User: Which surface of the target does this nanobody cover? The target is a nuclear transport factor 2 family protein from Hyphomicrobiales, possibly a single domain of it.

Target sequence: MIYEHGLIMAEGDFVMVHGRFSGNGRAAAFVAVDIVRLENGVLAEHWDVLQDEATQAGSASGLPMFGATFPA

Starting nanobody: QVQLVESGGGLVQAGGSLRLSCAASGRTISNMIMGWFRQAPGKERDIVAAIGSSGRYTYYADSVKGRFTISRDNAKNTVYLQMNSLKPEDTAVYYCNALDYDPDTRRFDFSWGQGTQVTVSS

Co-folded model of the target and the binder:
């Protein structure tokens, strides 16, 4: 499985990373948001939200979920 | 695990510049998210900047935007923080950080350097 990361954001003790998981044996990759909370340099909490990456045909917005282009 | 060693800190006058380096060893950082945090006395460790593995995506805290630049050189396994227009409020210990995602365990690991002191005098 391959992880690619995109946008990185932070607020207070939280770091949020937009990413893509592929190579998992599935037809569609996952697009993810991972949120970690740090407490004195230690990972205290971790949440994620995952969604199957939309193709262009399946996209309501007409914009890719990750990167600049839609998956094939 | 990755070992991180910061250098380049010191005493500088307000308005001055410093360039911090973070040399990594034990593992390549080419697939890691790298960052700089800082901790002033009596305060929590706060994020300053972060950079994705390709260098295309960066994050900067509002207090340093336009003054600090994070960069990476994956061939040298090193991350930099160029700090310009320094202010007394920037006085802190600066820590290099690596955020590594292990796709096999689906877990994030954090690694920290020992820190380098930056002191900005008025």
């Amino acid at each position: 499985m391959i992880y690619e990361h995109g946008l990185i954001m932070a607020e207070g003790d939280f770091v949020m990373v937009h990413g893509r998981f592929s190579g998992n044996g599935r037809a569609a990759a996952f697009v993810a948001v991972d949120i970690v909370r740090l407490e004195n340099g230690v990972l205290a909490e971790h949440w994620d939200v995952l969604q199957d990456e939309a193709t262009q045909a399946g996209s309501a917005s007409g914009l890719p979920m990750f990167g600049a282009t839609f998956p094939a | 695990q990755v070992q991180l060693v910061e250098s380049g800190g010191g005493l500088v006058q307000a308005g001055g510049s410093l360039r911090l380096s973070c040399a990594a060893s034990g593992r390549t950082i080419s697939n890691m998210i790298m960052g700089w945090f800082r901790q002033a006395p009596g305060k929590e460790r706060d994020i300053v900047a972060a950079i994705g593995s390709s260098g295309r995506y960066t994050y900067y805290a509002d207090s340093v935007k336009g003054r600090f630049t994070i960069s990476r050189d994956n061939a040298k396994n090193t991350v930099y923080l160029q700090m310009n227009s320094l202010k007394p409020e920037d006085t802190a210990v600066y820590y290099c950080n690596a955020l590594d995602y292990d796709p096999d365990t689906r877990r994030f690991d954090f690694s920290w350097g020992q820190g380098t002191q930056v002191t900005v005098s008025s």

Expert: It covers a largely hydrophobic face built mostly from strands. The binder's CDR2 lies along target H5 to A10, while CDR3 reaches target Y3, F21, D34, V36, L38, L43 and H46. CDR1 and the framework also contribute. Numbering is sequential along each chain, without an antibody scheme.

All structures and binding effects here are computed, and none is measured. Each candidate carries replacements in the binder and is compared with the parent sequence, the best design up to that point.

User: What does R106K do?

Expert: It is predicted to be tolerated, with no real change, so the parent sequence stays. This CDR3 arginine has no lasting contact, and lysine keeps the charge while only grazing target H46.

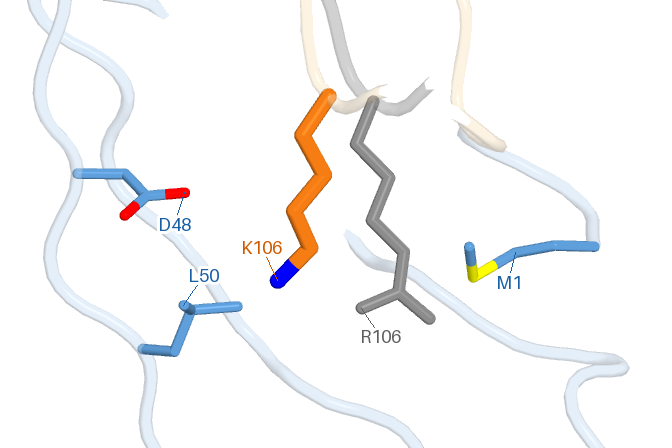
R106K near target M1, D48 and L50, with the old side chain gray, the new one orange and target residues blue. Each close-up shows one of several predicted models, with close polar atoms joined by dashes; a bond that most other predictions lack is treated as absent in the text.

User: What about G52H?

Expert: It scores below the parent sequence and is dropped. The CDR2 glycine lightly brushes target H5 and I8. With histidine, the binder cannot be placed reliably, perhaps because the ring needs more room than the site offers.

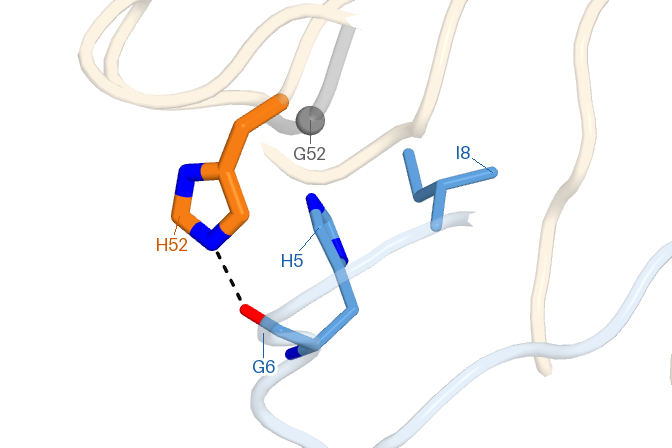
G52H beside target H5, G6 and I8.

User: How does Y59V/R106I/F108N fare?

Expert: This candidate is expected to hurt and is set aside. In the parent sequence, binder Y59 covers target I8, M9 and A10, F108 meets target Y3, D34 and H46, and R106 has no stable partner. The candidate's pose is uncertain. Losing both aromatic rings plausibly costs buried surface, but no single replacement can be blamed.

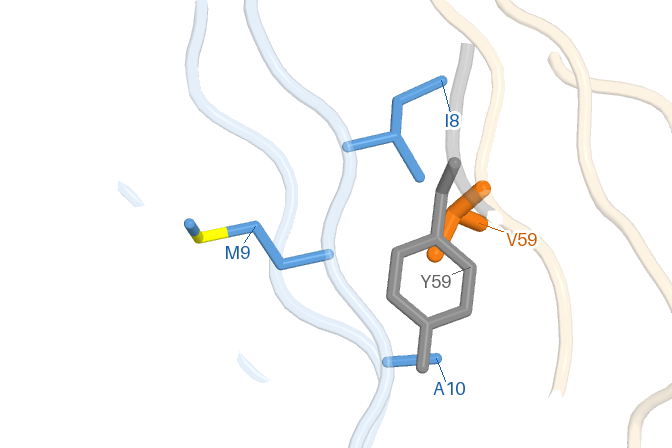
Y59V with target I8, M9 and A10.

User: And Y101K?

Expert: It scores level with the parent sequence, which is retained. Like tyrosine, this CDR3 lysine rests against target Y3 and F21, and it adds salt bridges to target D34 and D48. Binder P103 gains F21 while F108 loses Y3. The cost of taking those charges out of water may cancel the benefit of pairing them.

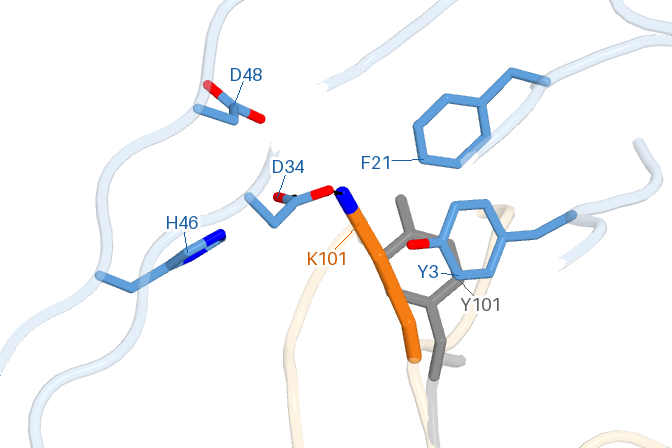
Y101K among target Y3, F21, D34, H46 and D48.

User: What happens with L99M?

Expert: It is predicted to stabilize the complex and becomes the parent sequence. The CDR3 leucine just skims target V17, methionine has no consistent contact, and binder F108 loses target Y3. These contacts do not explain the gain.

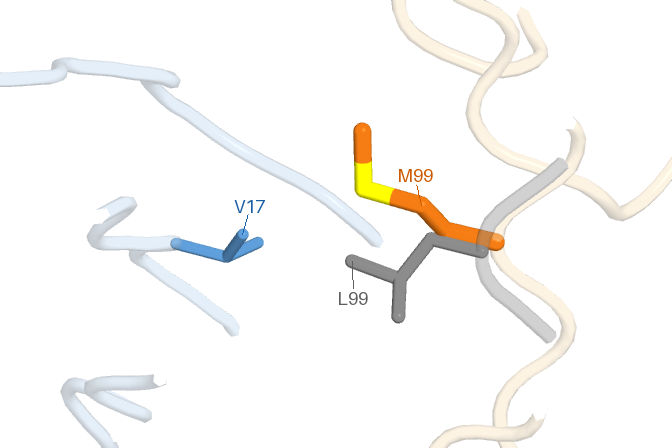
L99M next to target V17.

User: What is the effect of R106E?

Expert: The prediction hardly moves, and the parent sequence stands. Arginine now grazes target F30, H46 and L50, whereas glutamate grazes only H46, and binder F108 regains target Y3. Tolerance of a reversed charge suggests that charge matters little here in this design.

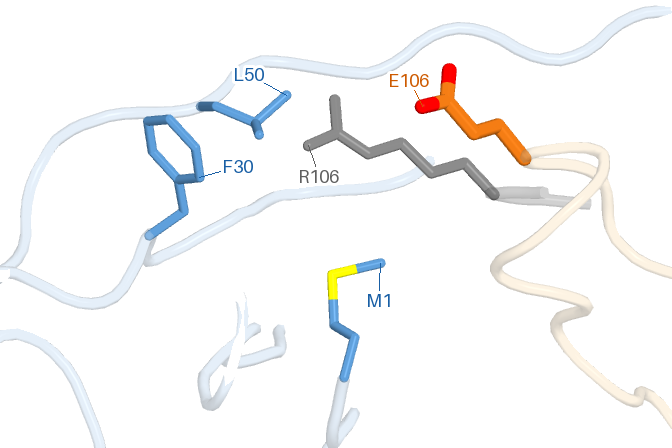
R106E near target M1, F30 and L50.

User: And D104S?

Expert: It is expected neither to help nor to hurt, and is not kept. The CDR3 aspartate has only a faint contact with target M1, so serine, with no regular partner, probably gives up little.

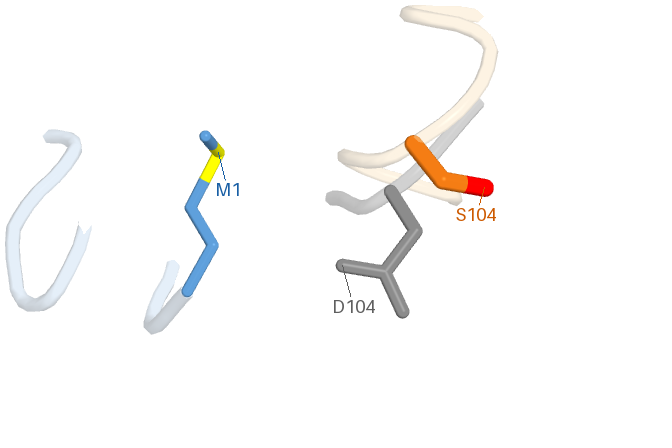
D104S near target M1.

User: How does G52S compare?

Expert: It scores above the parent sequence and replaces it. Glycine here brushes target I8, while serine lightly meets H5, G6 and I8, and binder Y57 gains contact with target H5. A small side chain may fill the gap or steady CDR2 without the crowding suspected for histidine.

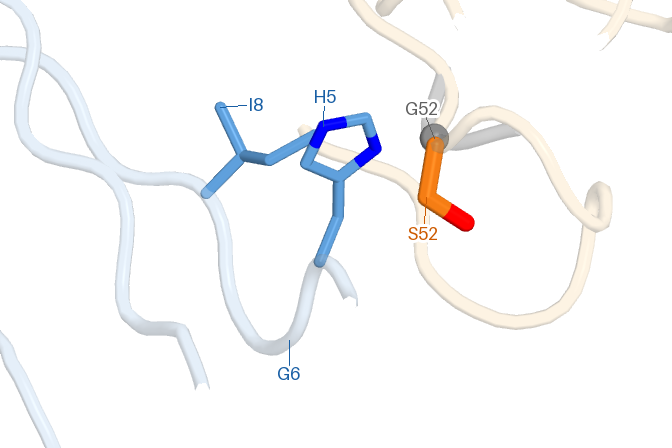
G52S beside target H5, G6 and I8.

User: What about R107L?

Expert: It is predicted to be tolerated without a clear gain, leaving the parent sequence unchanged. Arginine at this CDR3 position skims target H46, and leucine sits against both L43 and H46. A nonpolar side chain suits target L43, yet the added contact brings no evident benefit.

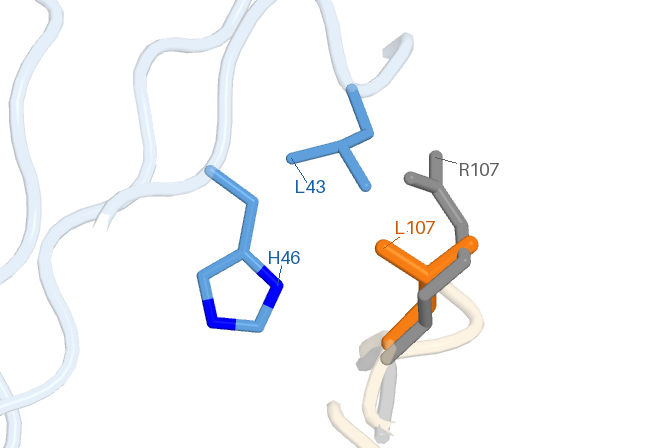
R107L with target L43 and H46.

User: What comes of I33M/S52M/F110Y?

Expert: The candidate is predicted to be severely damaging and is discarded. In the parent sequence, I33 in CDR1 meets target H5 and V17, S52 sits close to target H5, G6 and I8, and F110 in CDR3 covers target V36, L38 and L43. No dependable pose emerges for the candidate. Methionine may crowd position 52, or tyrosine's hydroxyl may suit the hydrophobic patch poorly, but the effects cannot be separated.

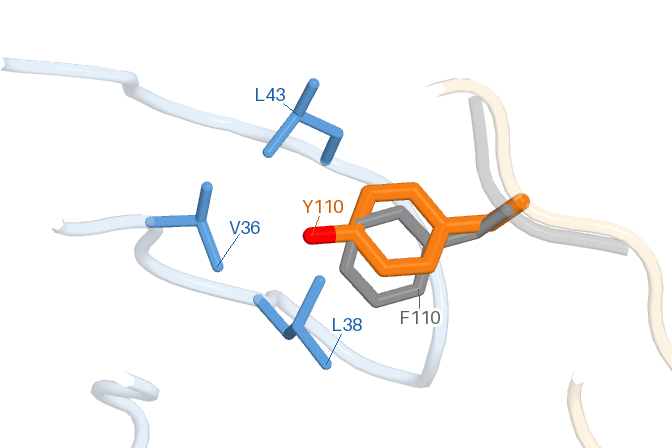
F110Y with target V36, L38 and L43, the candidate laid onto the parent sequence's pose.

User: And R106Q?

Expert: It scores about the same, so arginine stays. Glutamine gives up only marginal contacts with target M1 and H46. Together with lysine and glutamate, this points to a peripheral position that accepts varied polar side chains.

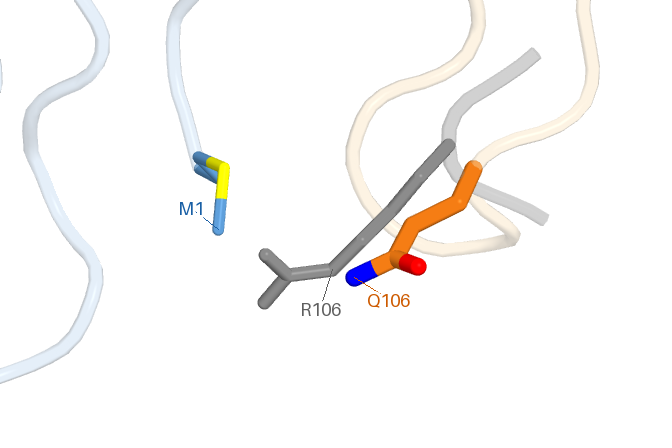
R106Q near target M1.

User: What does S52F do?

Expert: It scores far below the parent sequence and is dropped. Serine lies lightly against target H5, G6 and I8, but phenylalanine leaves the binding geometry unresolved. As with histidine, a ring seems too large so close to the strand.

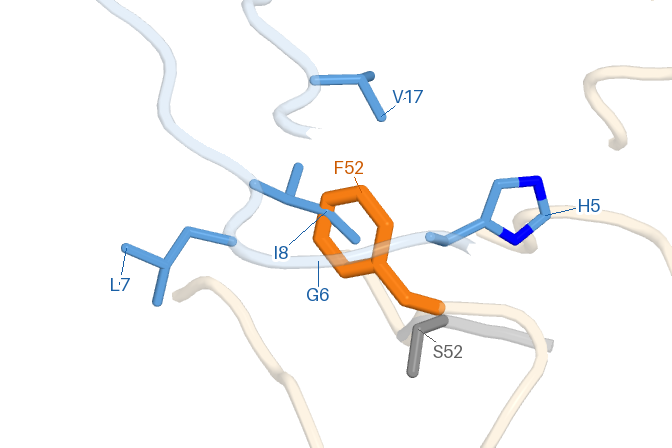
S52F among target H5, G6, L7, I8 and V17, the candidate laid onto the parent sequence's pose.

User: How about Y57G?

Expert: It is predicted to destabilize the complex greatly and is not kept. The CDR2 tyrosine lies over target H5, G6 and L7, and without it the binder has no reliable placement. Glycine probably removes needed surface and may also loosen the loop.

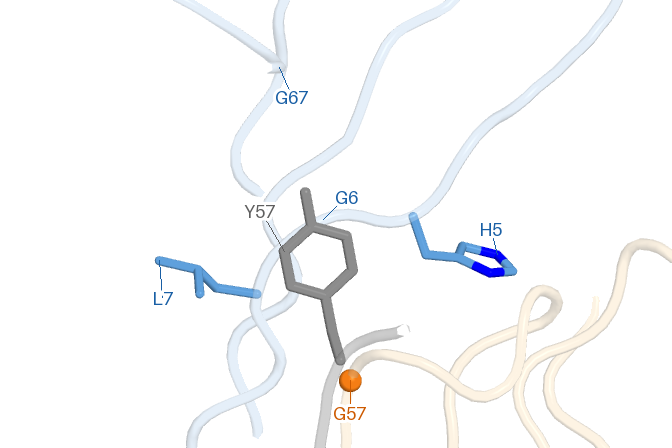
Y57G with target H5, G6, L7 and G67.

User: How does S53M/S54N/Y101M fare?

Expert: It is predicted to be advantageous and becomes the parent sequence. In CDR2, S53 hydrogen-bonds to target H5, while M53 makes a backbone hydrogen bond and also leans against that histidine. Neither residue at 54 holds a contact. Like tyrosine, M101 meets target Y3 and F21.

Elsewhere, binder P103 gains target I2, D104 hydrogen-bonds to the backbone of target M1, and R106 reaches target F21, although Y57 loses H5. CDR3 may be seated better, but the credit belongs to the combination.

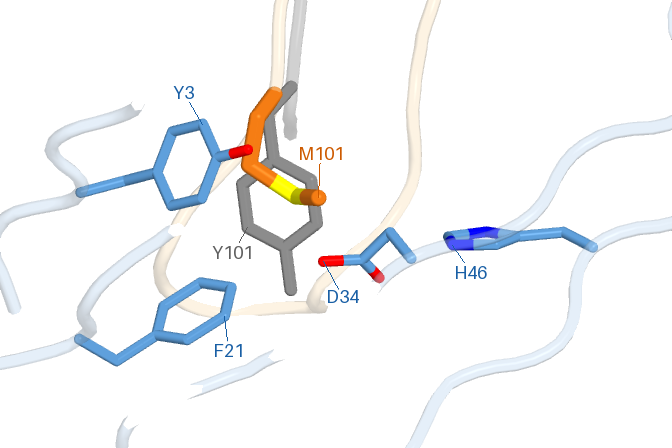
Y101M among target Y3, F21, D34 and H46.

User: And M101L?

Expert: It is expected to hurt badly, so methionine stays. Leucine still meets target Y3 and F21, and binder R106 gains a salt bridge to target D34 and contact with D48. However, binder P103 loses target I2, and D104 loses its hydrogen bond to target M1. Branched leucine may seat the loop differently from flexible methionine, despite their similar size.

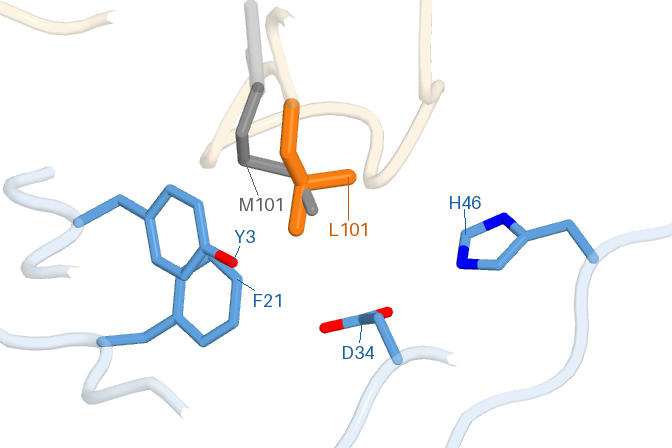
M101L among target Y3, F21, D34 and H46.

User: What is predicted for D102N?

Expert: It is expected to help and is carried forward as the parent sequence. Neither side chain at this CDR3 position holds a target contact, though binder M99 now meets target V15. The effect appears indirect, perhaps through loop shape or less negative charge facing an acidic target.

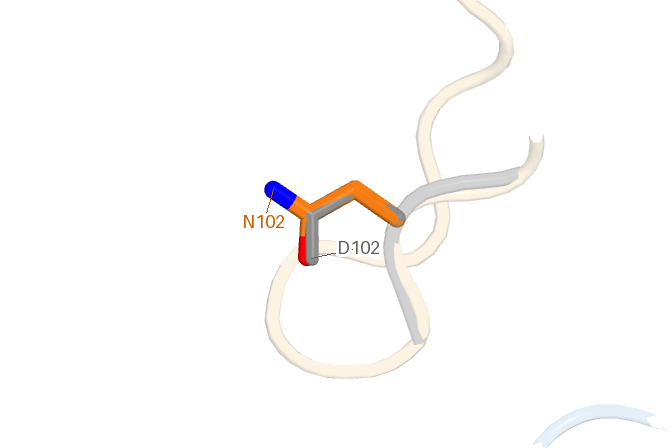
D102N, with no target residue close enough to be drawn.

User: What about S52G/M99W/M101F?

Expert: This candidate scores far below the parent sequence and is set aside. Glycine retains light contact with target H5 and I8 but loses G6. W99 adds target V17 to methionine's contact with V15, and F101 keeps target Y3 and F21. Meanwhile, binder P103 loses target I2 and F110 loses target L43. The rings may displace CDR3, but the candidate also undoes the favorable serine, so the cause is unresolved.

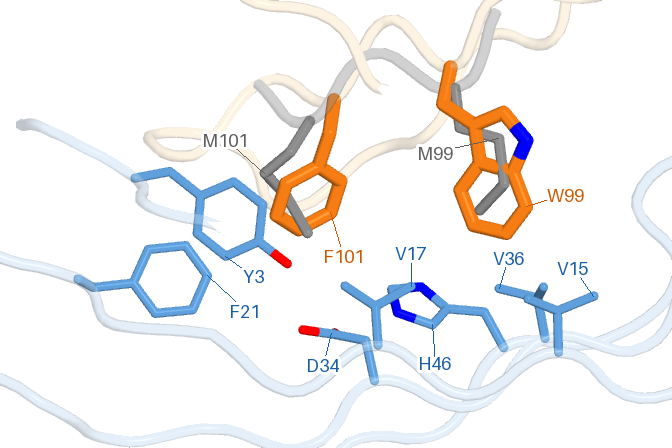
M99W/M101F among target Y3, V15, V17, F21, D34, V36 and H46.

User: Which design is best overall, and what does this target want?

Expert: The best carries G52S/S53M/S54N/L99M/Y101M/D102N. It scores far above the start, and its predicted interface is moderately confident.

Final nanobody: QVQLVESGGGLVQAGGSLRLSCAASGRTISNMIMGWFRQAPGKERDIVAAISMNGRYTYYADSVKGRFTISRDNAKNTVYLQMNSLKPEDTAVYYCNAMDMNPDTRRFDFSWGQGTQVTVSS

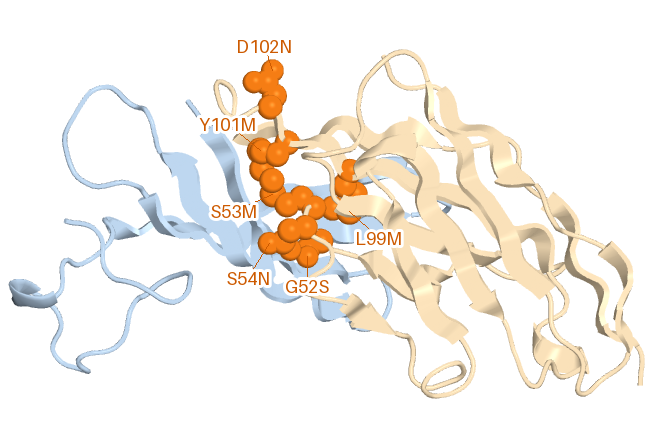
The whole final complex, with the target pale blue, the binder pale orange and side chains that differ from the start as orange spheres.

The predictions favor broad nonpolar coverage of the strands. In CDR2, that means Y57 over target G6 and L7, with a small residue, preferably serine, at 52. Binder Y59 over target I8 to A10, F108 over V36 and H46, and F110 over L38 and L43 also look worth keeping aromatic, though they are changed only in combinations. Binder I33, F37, I47, A50 and W112 supply further packing, and M53 rests against target H5.

In CDR3, the predictions favor methionine at 99 near target V15, methionine at 101 against target Y3 and F21, and asparagine at 102. Positions 104, 106 and 107 tolerate replacements in earlier parent sequences, although R106 pairs with target D48 in the final model. The predictions argue against bulk at 52, glycine at 57, leucine at 101, and assuming that an added salt bridge improves a design.